Side-chain swaps in a minibinder against adenosylcobinamide kinase

The target was adenosylcobinamide kinase from Actinomycetota, an enzyme of cobalamin (vitamin B12) biosynthesis. The site spanned a loop near its N-terminus, a central loop and a pair of largely hydrophobic strands toward its C-terminus. Every structure and binding outcome described here came from computation, not from measurement.

Target sequence: MITLVLGGARSGKSAVGEALVTKCGRSVTYVATADPANDQEFLARVAQHRQRRPSDWVTIECGVELATAVAGLDGVVLIDSLGTWLARWPDFAVNVASLLEAFDRVKGDVVIVSDEVGLGVHPTSEVGRAYRDALGSLNQSMADYADTVFLVVAGQVLTLKGGHHS

Starting 88-residue binder: SAEGLSEEEKLKIFLQIMEEIAAELFKEYLKRLKATDDPEERQRILQEFREKARKEVEKYKEYASPEQVEEMVNNMYKMLKKIFKAQQ

Co-folded model of the target and the binder:
């Protein structure tokens, strides 16, 4: 089962994704896609996540190779995030087809966290516009593929597709 | 206040506040939209949402350009309709 969790930068989307995989009660593989070499604040957040994460979670840090990293995984997979994965690609030219093929081979569940771009304002830079457009397209492709889509807005979870509403 | 903040810092604060405003308005107006099957009443509720959103967003215009304020109102309106359609 594929679940997509969308939200703004400080929406609580990562916490929602973490709660979903924790509730599953299966072994968790956490896939971090941000570039650790670019930002000391990022390194601190990764270390903080590692310290607070249950010790039985397996952590994978990956760059562009997300499809390879998740292919054939068992249990539940948490990917955080598509936005930081997209940023690793030259010209944001991700291979969506390869990623979806990899998801077909995951035997368990996948929870995917991504940045919602619909409640933002139009970027002024050419690179910012290209990124937003590419991420919007990627999110749409992923939402079409996913069984369930949630939007997180200031900690509130709103269902956009599928799921049980209990 | 916005005094002394870079344009990037102003935008970050603006977007944080807008998310809180959006959450509150979506909760209220989704409830109202779901409470009626009348297309004309739904259209009135949507127009009321847009007017309310503009009023709330404009309170924070020191953090954003007039163009960004209008864009945010439009994006909240579009998102409300998207959420409502998905939940029917």
């Amino acid at each position: 089962m594929i679940t997509l969790v969308l939200g703004g930068a400080r929406s609580g989307k990562s916490a929602v994704g973490e709660a979903l995989v924790t509730k599953c009660g299966r072994s968790v593989t956490y896939v971090a896609t941000a570039d650790p070499a670019n930002d000391q604040e990022f390194l601190a957040r990764v270390a903080q996540h590692r310290q607070r994460r249950p010790s039985d979670w397996v952590t994978i840090e990956c760059g562009v190779e997300l499809a390879t990293a998740v292919a054939g995984l068992d249990g539940v997979v948490l990917i955080d995030s598509l936005g930081t994965w997209l940023a690793r690609w030259p010209d944001f030219a991700v291979n969506v087809a390869s990623l979806l093929e990899a998801f077909d081979r995951v035997k368990g569940d996948v929870v995917i966290v991504s940045d919602e771009v619909g409640l933002g304002v139009h970027p002024t830079s050419e690179v910012g516009r290209a990124y937003r457009d590419a991420l919007g397209s990627l999110n749409q492709s992923m939402a079409d593929y996913a069984d369930t889509v949630f939007l997180v807005v200031a900690g509130q979870v709103l269902t956009l597709k599928g799921g049980h509403h209990s | 206040s916005a005094e002394g903040l870079s344009e990037e810092e102003k935008l970050k604060i603006f977007l944080q506040i807008m998310e809180e405003i959006a959450a509150e308005l979506f909760k209220e107006y989704l409830k109202r939209l779901k409470a009626t099957d009348d297309p004309e009443e739904r259209q009135r509720i949507l127009q009321e949402f847009r007017e309310k959103a503009r009023k709330e967003v404009e309170k924070y215009k020191e953090y954003a350009s007039p163009e960004q304020v209008e864009e945010m109102v439009n994006n909240m309106y579009k998102m409300l309709k998207k959420i409502f359609k998905a939940q029917q």

The binder met the target with two helices. On helix 1, Q16 lay against target R10, and E19 touched target S11, V153 and A154 while hydrogen bonding to the A154 backbone. Binder A23 and F26 rested on target V153 and L119, respectively. On helix 3, Q68, E71, M72, N75 and M79 followed the central loop of the target from E116 to H122, with E71 also forming a salt bridge to target R132. Binder I83, A86 and Q87 continued onto the strands at L151, T159 and L160.

Each mutant was built on the baseline, meaning the best design up to that point, and compared with it. Swaps always refer to binder positions.

(1) With I17E, predicted affinity rose. Neither isoleucine nor glutamate at this helix 1 position made a persistent contact with the target, and the only interface change was that binder M72 no longer touched target V121. The contacts therefore did not explain the gain, although a charged side chain may suit the position better if it faces solvent. I17E was carried forward in the new baseline.

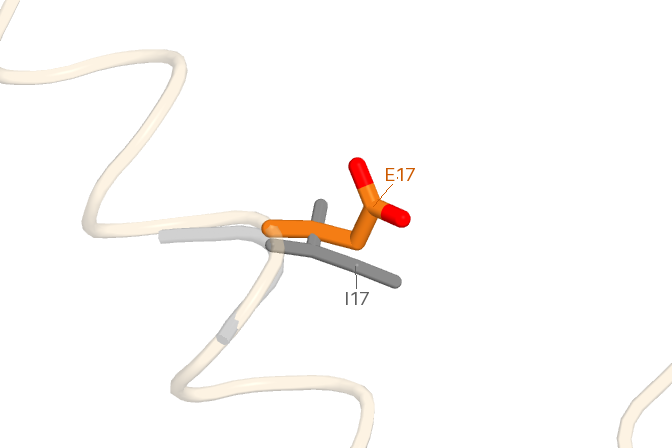
The I17E swap, with the old side chain in gray and the new one in orange; target residues, blue in the close-ups, are too distant to be drawn here. Throughout, dashed lines are the polar contacts of just the one model drawn; some don't hold up in repeat predictions, and the text doesn't count them.

(2) The double swap F26Y/A86Y was predicted to impair binding severely. In the baseline, F26 on helix 1 lay against target L119, and A86 near the end of helix 3 against target L160. The mutant could not be placed reliably on the target, so its contacts were unknown. The first swap added a hydroxyl beside a hydrophobic residue, and the second put a large ring where a methyl group had fitted. Either could have been responsible, and neither was kept.

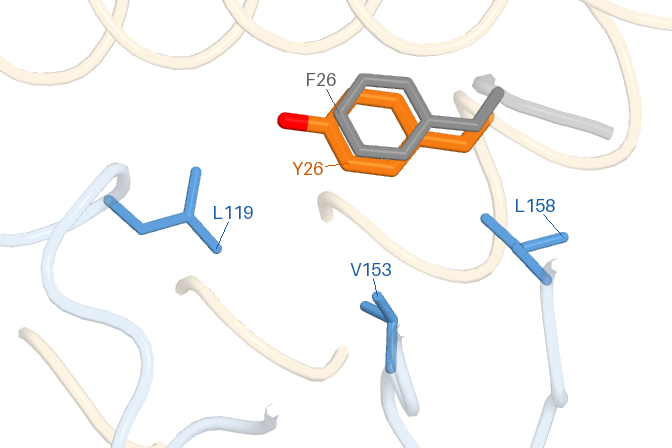
Position 26 in the F26Y swap, shown with target L119, V153 and L158.

(3) M79N was predicted to be highly deleterious. From the middle of helix 3, the methionine had touched target E116, G118, L119 and L151, bridging the central loop and a strand. No dependable model of the complex emerged with asparagine. Its short, polar side chain probably could neither span that distance nor offer the two leucines a nonpolar surface. The baseline retained M79.

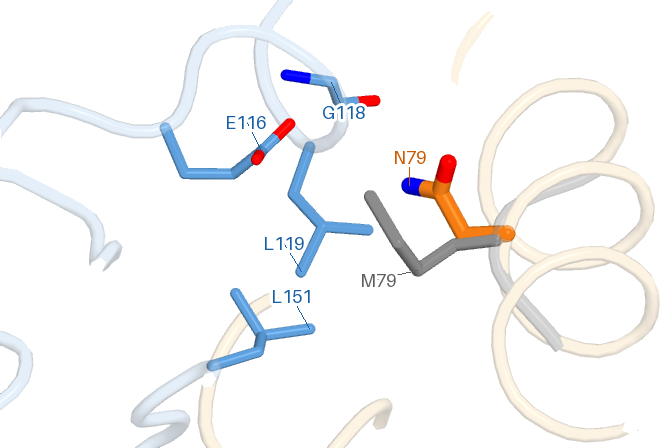
M79N laid onto the baseline pose, among target E116, G118, L119 and L151.

(4) Predicted affinity fell sharply with I83T. The isoleucine, on helix 3, had nestled against target L151 and L160, whereas threonine contacted L158 and L160. Elsewhere, binder A23, L30 and M72 gained contacts with target A154, L158 and V121, respectively, and F26 lost its contact with target L119. The added contacts did not compensate, plausibly because threonine brought a hydroxyl into a cluster of leucines that offered no side-chain partner for it. The swap was discarded.

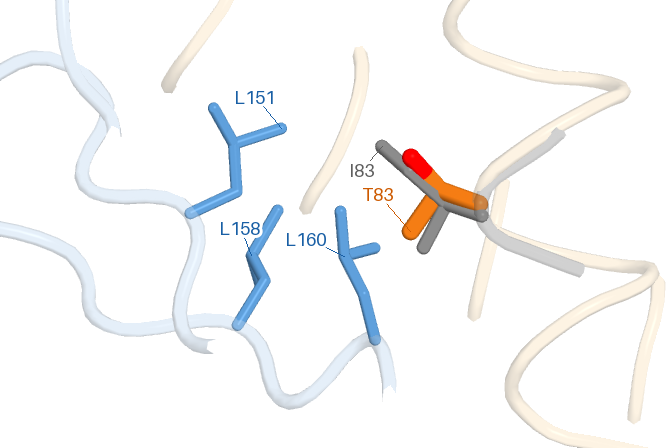
I83T beside target L151, L158 and L160.

(5) F26Q was predicted to diminish binding greatly. The phenyl ring that had covered target L119 gave way to a flexible polar amide, and the position of the binder on the target became uncertain. Because this swap was made alone, it showed that position 26 was sensitive in its own right, most likely because L119 needed a nonpolar partner. F26 stayed in the baseline.

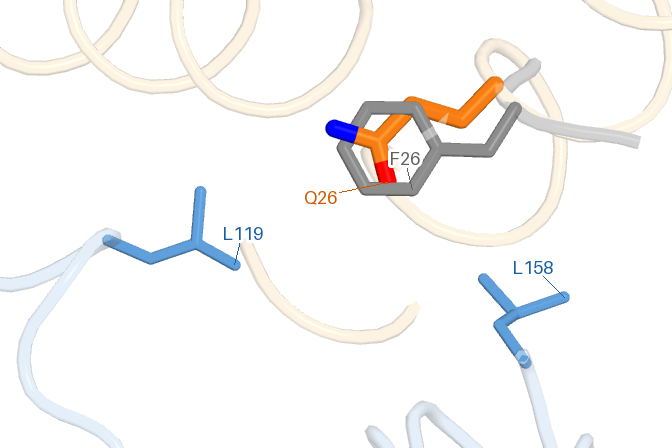
F26Q with target L119 and L158.

(6) The E19L swap was predicted to be very damaging. In the baseline, this helix 1 glutamate touched target S11 and hydrogen bonded to the backbone of target A154. The leucine mutant yielded no trustworthy binding geometry. A leucine side chain cannot accept a hydrogen bond, so the result suggested that this spot called for a polar anchor despite the hydrophobic residues nearby. The glutamate was retained.

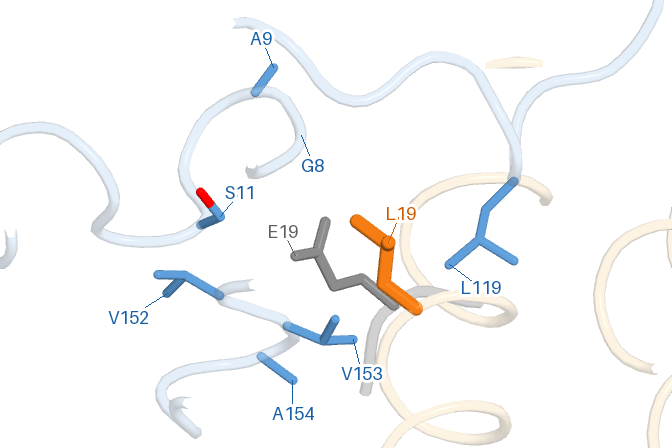
E19L surrounded by target residues including S11, V153 and A154.

(7) A22L lowered predicted affinity by a wide margin. The alanine, on helix 1, had only grazed target L119 and V153, and the leucine made firmer contact with L119. However, binder F26 lost its own contact with L119 and binder M79 lost target G118, while M72 regained target V121. The larger side chain appeared to displace its neighbors from the central loop, so what looked like spare room may have been needed for their fit. A22 was left in place.

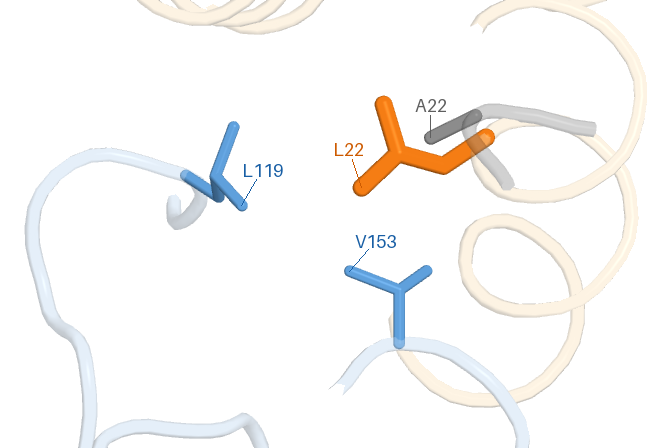
A22L next to target L119 and V153.

(8) One position further along, A23G was predicted to boost binding. The alanine had rested on target V153, whereas the glycine formed a hydrogen bond through its backbone to target Q156. Binder K27 also came into contact with Q156, and binder L30 with target L158. Glycine usually costs a helix some stability, but here removing the methyl group probably let helix 1 settle closer to the strand. A23G joined I17E in the baseline.

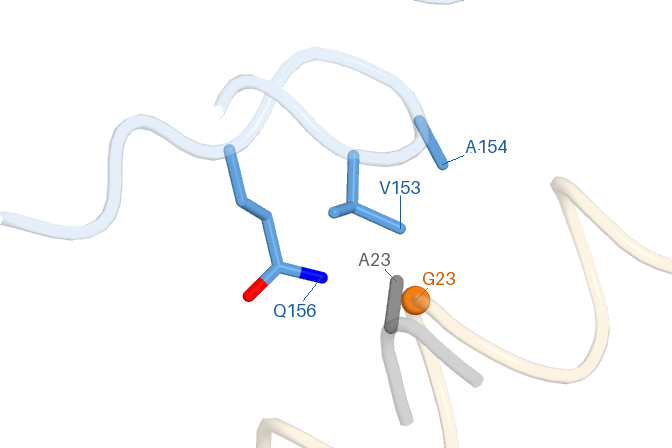
A23G with target V153, A154 and Q156.

(9) For E19M/E71L, predicted affinity dropped steeply. Binder E19 had contacted target S11, V153 and A154, and binder E71 on helix 3 had contacted target V121 and H122. Each had also hydrogen bonded to the target backbone, at A154 and H122, respectively. With both carboxylates replaced by nonpolar groups, the model gave no clear placement for the binder. Losing two polar anchors was a likely cause, but their shares could not be separated. The baseline was unchanged.

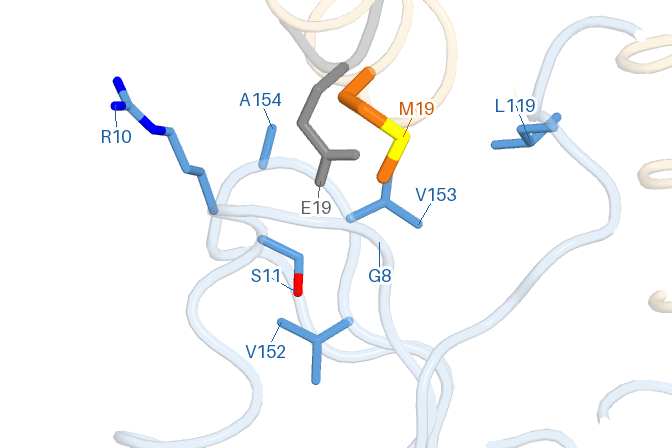
Position 19 in the E19M swap, with target residues including R10, S11, V153 and A154.

(10) E24R/N75T was predicted to be strongly deleterious. Binder E24 on helix 1 had been at the fringe of the interface, just brushing target Q156, while N75 on helix 3 had hydrogen bonded to the backbone of target G120. The mutant's contacts could not be read because its pose was unreliable. Threonine, shorter and branched, may have been unable to reach G120, but an effect of the charge reversal at position 24 could not be excluded. Both swaps were dropped.

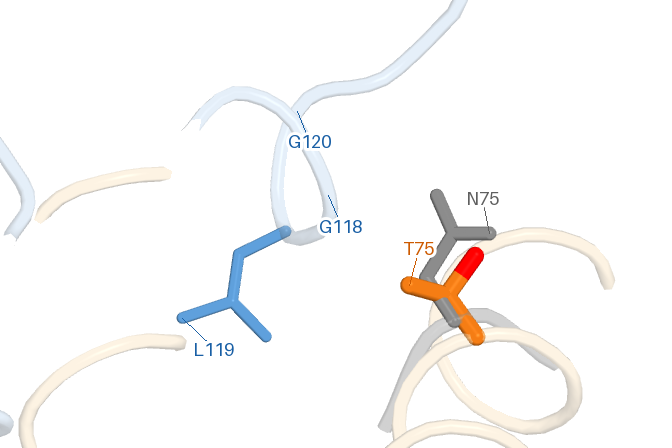
Position 75 in the N75T swap, alongside target G118, L119 and G120.

(11) The helix 3 pair Q68Y/K82R was predicted to improve binding. Q68 had touched only target V121, whereas the tyrosine lay against both V121 and H122 and hydrogen bonded to the H122 backbone. K82 had lacked a stable partner, whereas the arginine formed a salt bridge with target E116. Binder E71 also gained a further hydrogen bond to H122. The broad ring and the long, charged arginine each seemed suited to their end of the central loop, though neither was tested alone. Both entered the baseline.

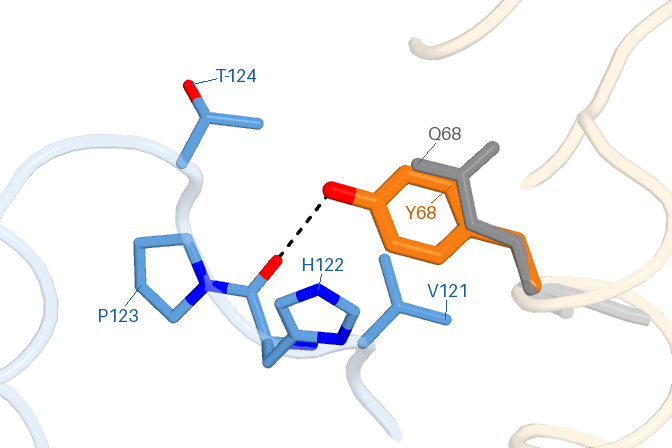
Position 68 in the Q68Y swap, with target V121, H122, P123 and T124.

(12) E71R was predicted to impair binding heavily. The glutamate had lain against target V121 and H122, hydrogen bonding to both the backbone and the side chain of H122. With arginine, no convincing complex was obtained. The swap exchanged a hydrogen-bond acceptor for a bulkier donor and placed a positive charge near target R132, which had paired with E71 in the starting design. Both effects could have contributed, and the swap was not adopted.

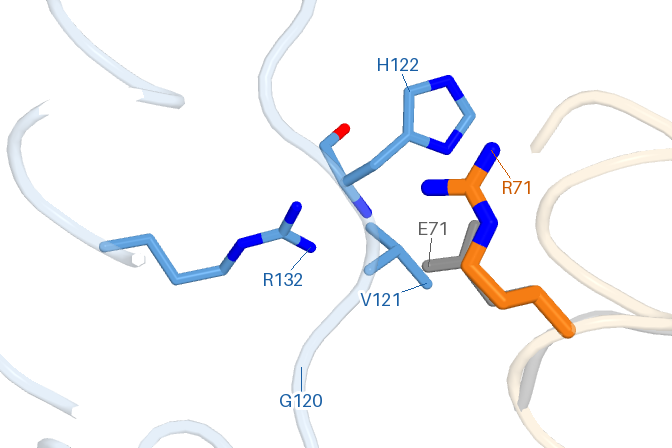
E71R laid onto the baseline pose, near target G120, V121, H122 and R132.

(13) Predicted affinity fell far below the baseline with E19D/Q87M, and the binding mode was left unresolved. Aspartate kept the charge of E19 but was one methylene shorter, perhaps too short to reach the backbone of target A154. Methionine at the end of helix 3 lacked the amide of Q87, which had hydrogen bonded to the backbone of target T159. As either bond could have been the important loss, the mutant did not establish that aspartate alone was harmful. Neither swap was retained.

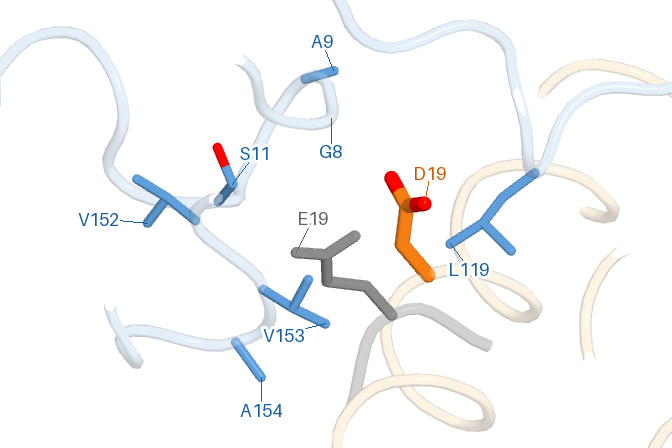
Position 19 in the E19D swap, with target residues including S11, V153 and A154.

(14) E71K was predicted to be severely damaging. Lysine could not accept the hydrogen bonds that glutamate had made with target H122, and the mutant had no well-defined pose. It is slimmer than arginine yet fared similarly, which pointed to their shared positive charge near target R132, or the missing carboxylate, more than to the bulk of the guanidinium group. E71 remained in the baseline.

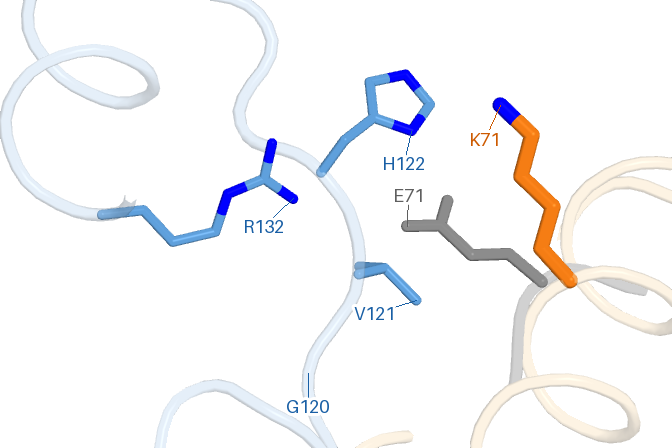
E71K laid onto the baseline pose, with target G120, V121, H122 and R132.

(15) E19N/Y68F was predicted to diminish binding markedly. Asparagine shortened and neutralized the side chain that had engaged target S11, V153 and A154. Phenylalanine kept the ring that had covered target V121 and H122 but lacked the hydroxyl, the likely source of the bond to the H122 backbone. The resulting complex was too uncertain to interpret. The result fitted those of the other position 19 mutants, although Y68F may have contributed. The baseline kept E19 and Y68.

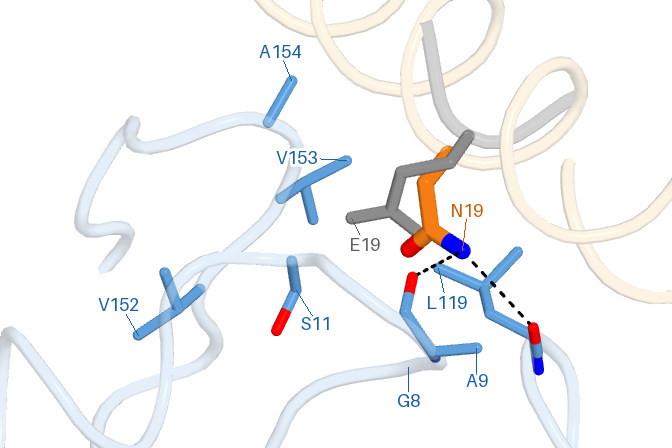
Position 19 in the E19N swap, with target residues including G8, S11 and A154.

(16) I83V was predicted to be neutral. In this baseline the isoleucine touched target L151, L158 and L160. Valine kept the last two, and binder E67 gained a contact with target H122. Valine and threonine are similar in size and both lacked the L151 contact, so the large predicted penalty of I83T more likely reflected its polarity, although the two were tested on different baselines. With no clear gain, I83 was retained.

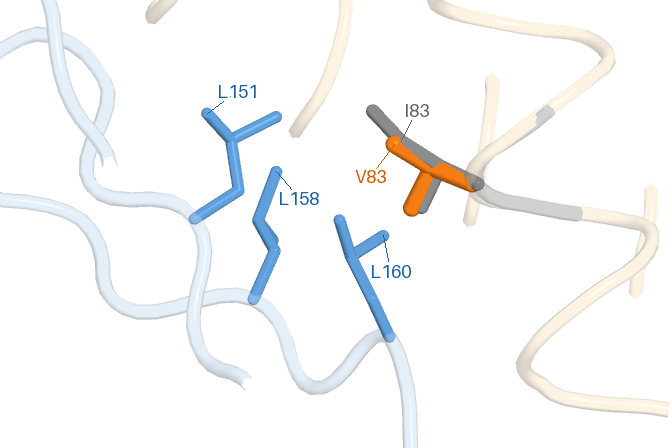
I83V beside target L151, L158 and L160.

The best design was mutant 11, which carried I17E/A23G/Q68Y/K82R. Its predicted binding was far better than that of the starting design, and its interface was modelled with confidence.

Final binder sequence: SAEGLSEEEKLKIFLQEMEEIAGELFKEYLKRLKATDDPEERQRILQEFREKARKEVEKYKEYASPEYVEEMVNNMYKMLKRIFKAQQ

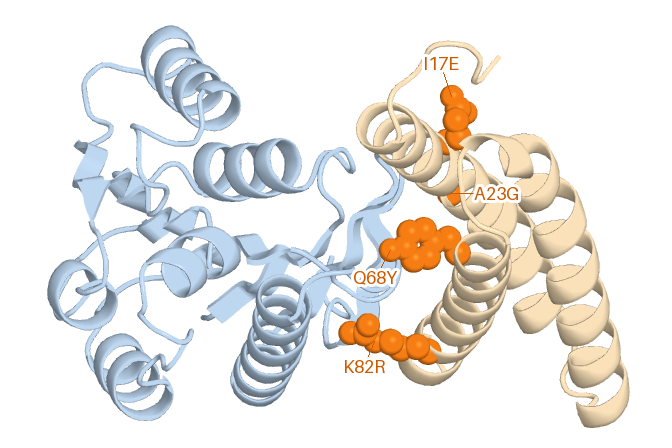
The final complex, with the target in pale blue, the binder in pale orange and the side chains that differ from the start as orange spheres.

Overall, the predictions favored a hydrophobic center held by polar anchors. The center comprised binder F26 against target L119 and V153, M79 between the central loop and L151, and isoleucine or valine at position 83 against the strand leucines. Small side chains were preferred where helix 1 approached the target, with alanine at position 22 and glycine at 23.

The clearest anchors were two binder glutamates, E19 at the backbone of target A154 and E71 at target H122. Tyrosine at 68 and arginine at 82, facing target H122 and E116, were favored as a pair, and glutamate was preferred to isoleucine at 17, outside the interface. Binder N75 and Q87 bonded to the target backbone and A86 rested on L160. These seemed worth keeping, although they were changed only in double mutants. The predictions argued against polar replacements such as F26Q, M79N and I83T, extra bulk at position 22, replacement of E19, and positive charge at position 71.